Target, a response regulatory domain-containing protein: MKRKSHILAVDDEPIIGESIAFLLEAPHRKVVVASDGQQALALAAKEKFDIVITDHRMPRSGGLELVKKLRQRNYNGKIVILSAYLSPENIGTYEELAVDEVVGKPFDSTELRDIIADLEEEIDEAI

Starting binder, an 83-residue minibinder: MLDEERLDRIEKFFETVIELLREAGFEELAEEIEEAFEDFREAREEGDDTPEAYEKLADAVEKMMRAYERLKYLYEGMSDLAQ

The site centres on a target helix carrying the hydrophobic I15, I16, F22 and L23, along with E18 and S19. Around it lie the acidic D11, E13 and E25, the basic R57, and a loop running from K105 to D108. The binder lays helix 1 against target I15, E18 and F22, while its helix 3 stretches from target F22 across that loop to E13 and R57.

All structures and binding effects here are computed, with nothing measured experimentally. Each trial makes a swap in the incumbent, the best design so far.

## Trial 1: A82F

Binder A82, at the far end of helix 3, has no lasting contact with the target. The A82F variant is predicted to associate about as readily as the incumbent and is not kept. The phenylalanine finds no partner either, apparently lying too far from the site.

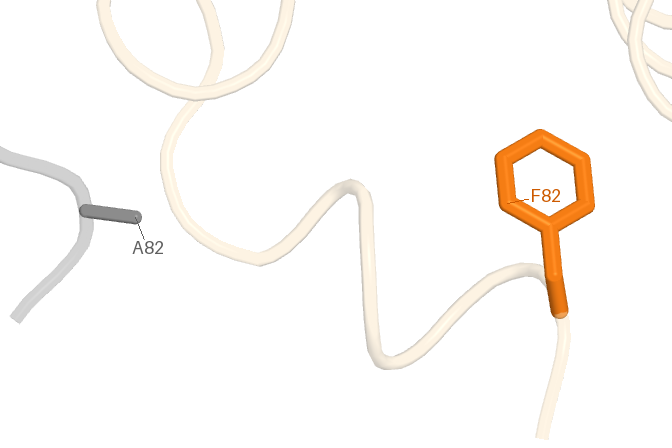
A82F, with the old binder laid onto the new pose, the old side chain gray and the new orange; target residues, otherwise blue, are too distant to be drawn. These views use one predicted model apiece and draw its polar contacts as dashes; some don't hold up in repeat predictions, and the text doesn't count them.

## Trial 2: E69K

Binder E69, on helix 3, packs against target K105 and forms a salt bridge with it, while sitting near the target's acidic D11 and E13. Under E69K, predicted affinity moves downward, and the glutamate stays. The variant cannot be placed reliably, but pairing with K105 probably matters more than relief from the neighbouring acids.

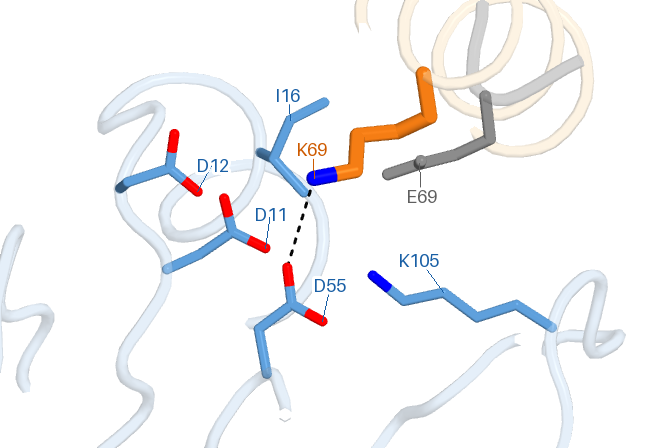
E69K with target D11, D12, I16, D55 and K105.

## Trial 3: E62A

Binder E62, on helix 3, rests against target D108, a like charge, and hydrogen-bonds to the side chain and backbone of S109. The E62A variant shows essentially unchanged predicted binding and is set aside. Alanine still touches both residues without the hydrogen bonds, and binder M65 loses contact with target F107. Reduced repulsion may offset those losses.

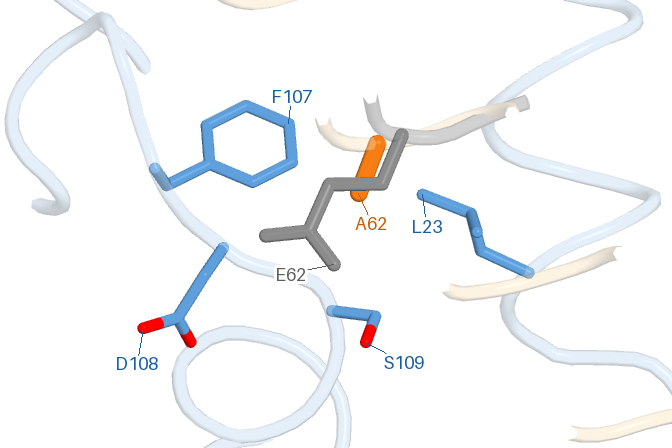
E62A with target L23, F107, D108 and S109.

## Trial 4: R6D

Binder R6, on helix 1, lies against target F22 and E18 and pairs with the latter's charge. The R6D variant is expected to associate less readily than the incumbent, so the arginine remains. No dependable structure emerges, but a short acid would plausibly lose the reach to F22 and repel E18.

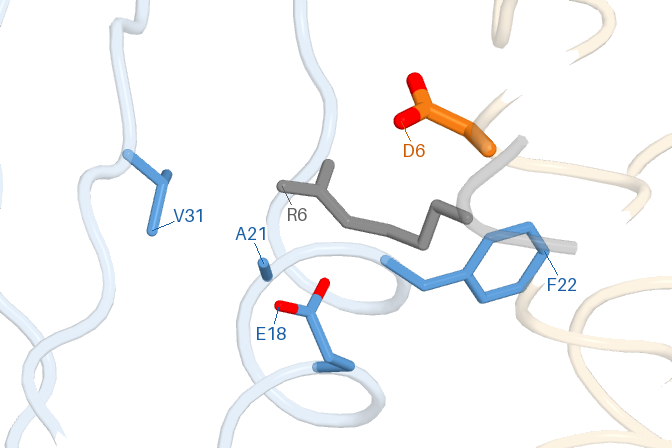
R6D with target E18, A21, F22 and V31.

## Trial 5: K72M

Binder K72, on helix 3, packs and forms a salt bridge with target E13, close to the like charge of target K105. Under K72M, computed affinity hardly moves, and the incumbent stands. Methionine makes no persistent contact, so losing the bridge and removing the repulsion may roughly cancel.

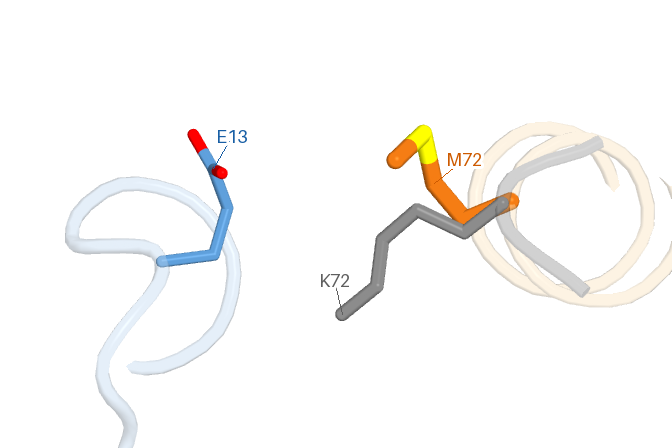
K72M beside target E13.

## Trial 6: F13W

Binder F13, on helix 1, leans on target I15. The F13W variant shows about the same modelled binding and is not carried forward. The larger ring reaches target P14 as well as I15, but binder I10 loses its own contact with I15, which looks like an even trade.

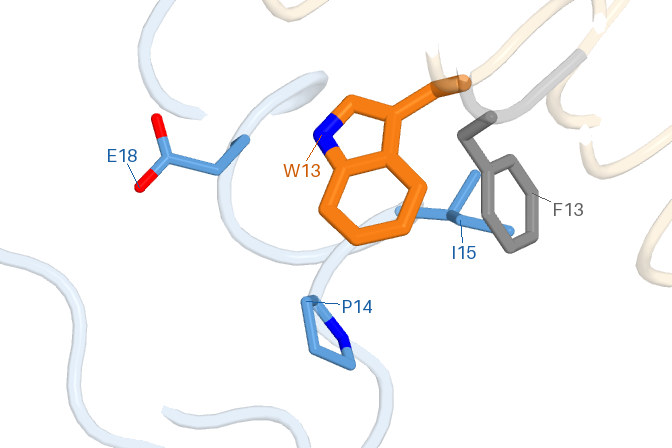
F13W with target P14, I15 and E18.

## Trial 7: E76V

Binder E76, late in helix 3, forms a salt bridge with target R57. The target is predicted to bind the E76V variant about as readily as the incumbent, which stays. Valine has no regular partner, suggesting that this peripheral bridge is worth little, as is common for ion pairs exposed to water.

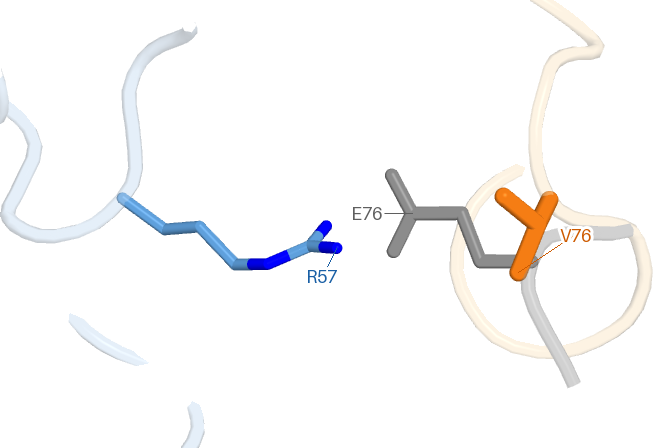
E76V beside target R57.

## Trial 8: L2F

Binder L2, in the N-terminal loop, only grazes target F22 and E25. Under L2F, predicted affinity stays about level, and the leucine is retained. Phenylalanine brushes the same residues just as lightly, perhaps because the end of the chain cannot hold a ring firmly against them.

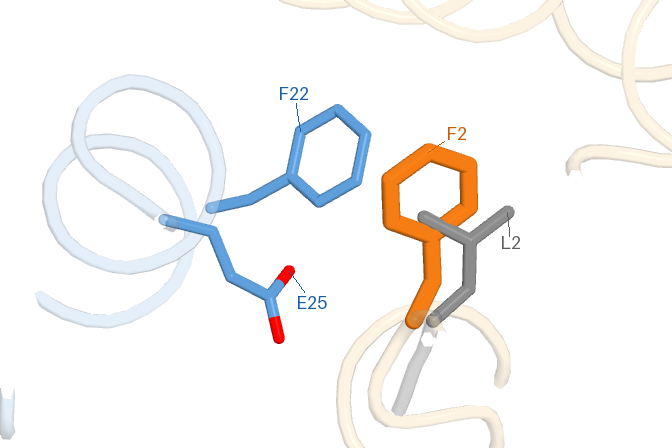
L2F with target F22 and E25.

## Trial 9: R9M

Binder R9, on helix 1, makes a salt bridge with target E18. The R9M variant shows better predicted binding and becomes the incumbent.

Methionine packs against E18, and the neighbouring contacts rearrange. Binder F13 gains target P14, binder I10 shifts from target I15 to F22, binder R6 stops packing against E18, and binder D3 comes near the like charge of target E25. The gain may reflect a better nonpolar fit along helix 1, with R6 still available to balance the charge of E18.

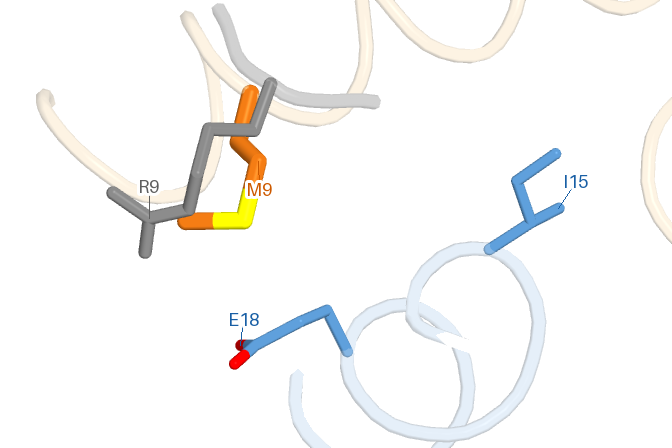
R9M with target I15 and E18.

## Trial 10: M64H

In the incumbent, binder M64 on helix 3 sits against target I15. The M64H variant is predicted to associate far less readily and is discarded. Its placement on the target is uncertain, but a rigid, polar imidazole is probably a poor substitute for a flexible hydrophobic chain beside isoleucine.

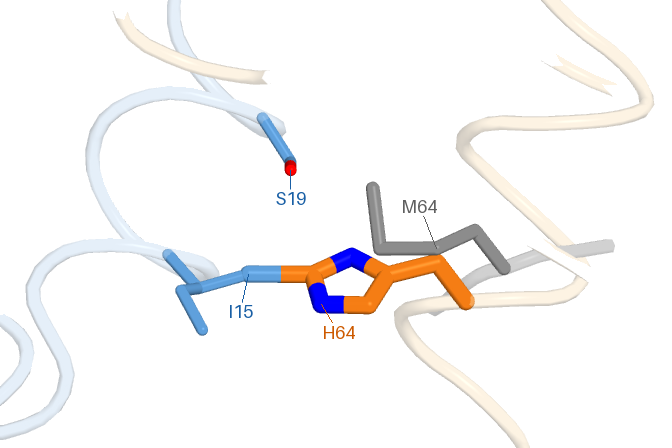
M64H with target I15 and S19.

## Trial 11: L57A

Binder L57, on helix 3, contacts target F22. Under L57A, modelled affinity is little changed, and the swap is not adopted. Alanine still touches F22, binder F40 now joins it, and binder D3 is no longer close to target E25. The surrounding residues seem able to compensate for the smaller side chain.

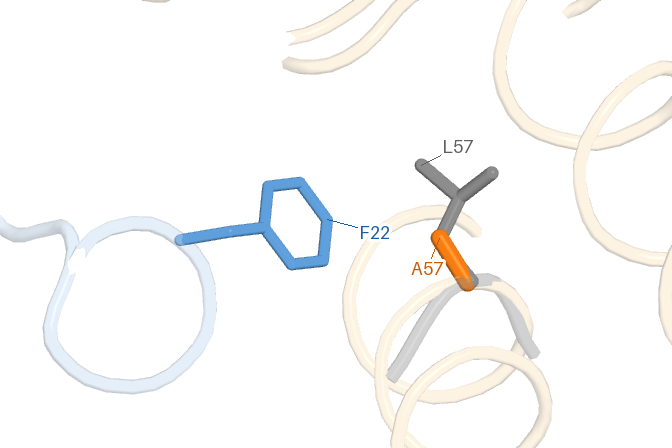
L57A beside target F22.

## Trial 12: M64F

Binder M64, resting on target I15, is this time replaced by phenylalanine. The M64F variant shows poorer computed binding, so methionine stays. The ring keeps the I15 contact, but binder R66 loses its hydrogen bond to the backbone of target F107, and binder E69 loses its packing against target I16. Hydrophobicity alone seems insufficient, and a rigid ring may disturb how helix 3 sits.

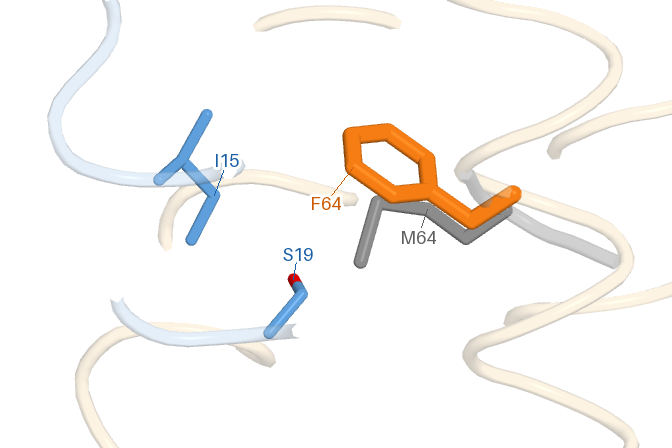
M64F with target I15 and S19.

## Trial 13: K72L

Binder K72 still lies against target E13 and forms a salt bridge with it. The K72L variant is predicted to associate more readily and takes over as the incumbent, with R9M retained.

Leucine keeps the packing against E13 without the charge, and binder E76 now packs against target R57. Binder D3 is no longer near target E25, and binder I10 loses its packing with target F22. Methionine at position 72 made no lasting contact and brought no gain, so leucine's shape may matter more than charge removal, although that earlier trial lacked R9M.

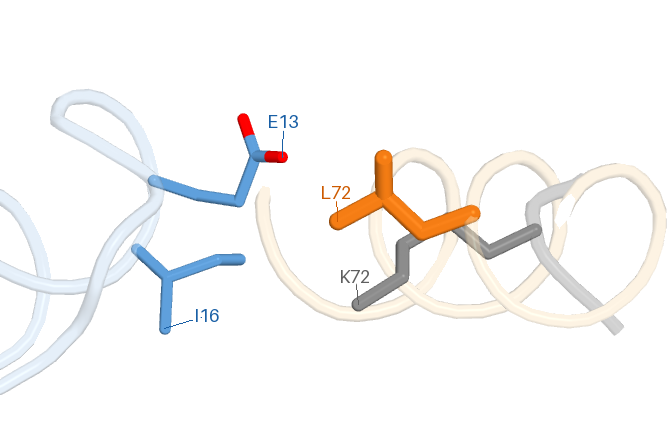
K72L with target E13 and I16.

## Trial 14: I10F

Binder I10, on helix 1, now only skims target E18, S19 and F22. Under I10F, predicted affinity moves upward, and the swap joins R9M and K72L in the incumbent.

Phenylalanine packs against each of those residues, probably filling space that isoleucine leaves open. This apparently outweighs losing the bridge from binder R6 to target E18, the contact of binder L7 with target F22, and the hydrogen bond from binder Y54 to the backbone of target L23.

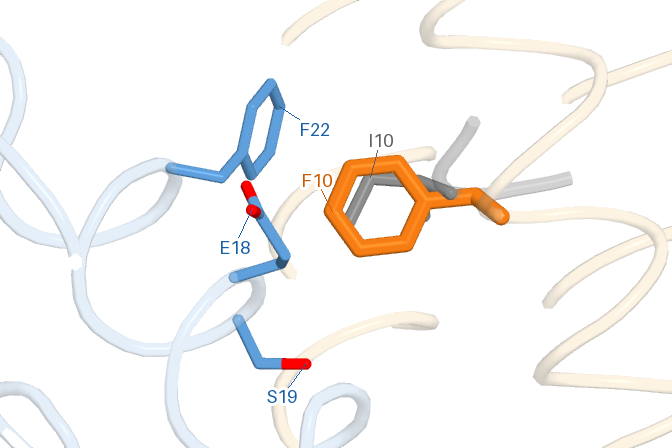
I10F with target E18, S19 and F22.

## Trial 15: F10K

Binder F10 covers target E18, S19 and F22. The F10K variant shows far poorer predicted binding, and the phenylalanine is kept. Lysine instead forms a salt bridge with target E25, while binder R6, M9 and F13 lose their packing against target F22, E18 and P14, respectively. Binder F14 picks up target F22 and binder E55 pairs with target R113, but these gains seem unable to make up for an unseated helix 1.

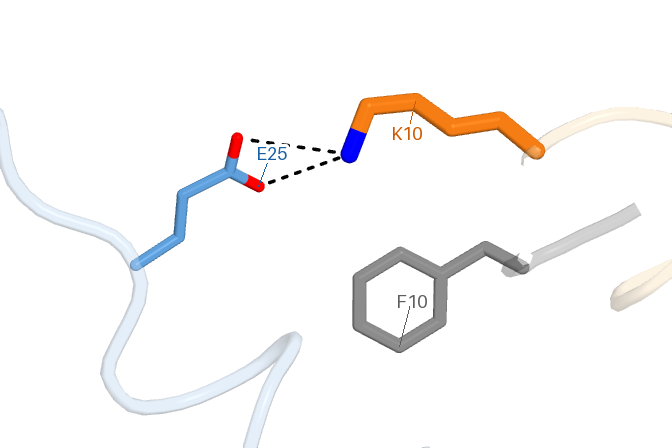
F10K beside target E25, with the old binder laid onto the new pose.

## Trial 16: R66H

Binder R66, on helix 3, hydrogen-bonds to the backbone of target F107. The R66H variant is expected to associate about as readily as the incumbent, which stands. Histidine preserves the bond, which may explain the tolerance. Elsewhere, binder Y54 gains hydrogen bonds to the target backbone at F22 and L23, binder V61 loses contact with L23, and binder E69 is no longer close to target D11.

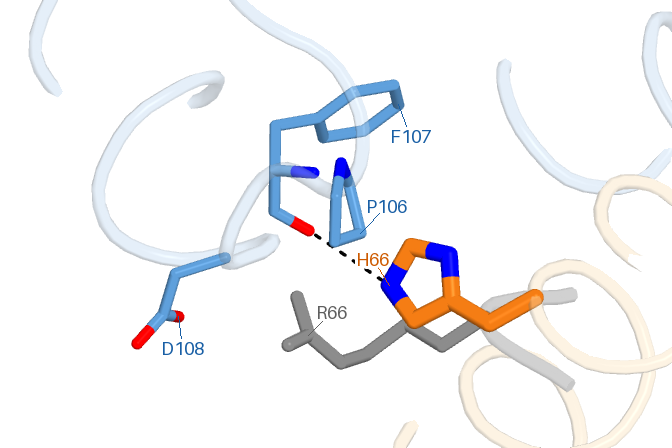
R66H with target P106, F107 and D108.

## The resulting design

The best design overall carries R9M, I10F and K72L. It is predicted to bind far better than the starting binder, and its interface is modelled with confidence.

Final sequence: MLDEERLDMFEKFFETVIELLREAGFEELAEEIEEAFEDFREAREEGDDTPEAYEKLADAVEKMMRAYERLLYLYEGMSDLAQ

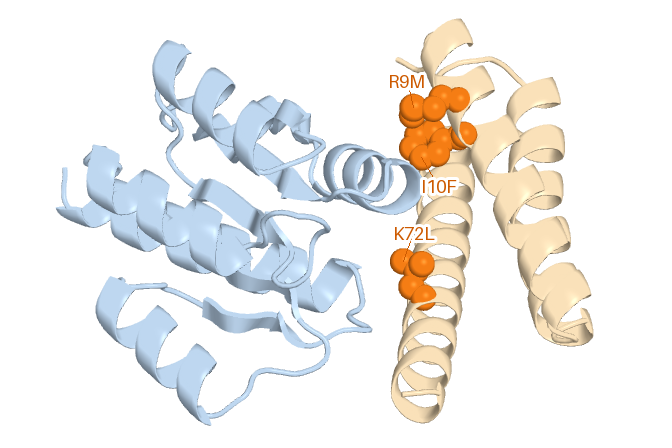
The whole final complex, with the target pale blue, the binder pale orange and the side chains that differ from the start as orange spheres.

## What this target wants

The predictions favor nonpolar side chains fitted closely to the target surface from E13 to L23, even where that surface presents a glutamate. On binder helix 1, this means methionine at 9 against target E18, phenylalanine at 10 across target E18, S19 and F22, and an aromatic ring at 13 over target P14 and I15. Arginine suits binder position 6, where it ends up against target F22 and paired with E25.

On binder helix 3, they favor a flexible methionine at 64 against target I15, an acid at 69 for target K105, and leucine at 72 against target E13. Either arginine or histidine at binder position 66 supplies the hydrogen bond to the backbone of target F107. Binder Y54, V61, M65 and Y68 also line the interface, though no swap tests them.

The things to avoid, on these predictions, are an acid at binder position 6, lysine at 10 or 69, and a ring at 64, especially a polar one. Added bulk at the binder's ends brings no predicted gain, and the swaps tried at 57, 62 and 76 make little difference. Salt bridges need judging individually, since those at binder positions 9 and 72 give way to hydrophobic contacts with a gain in predicted affinity.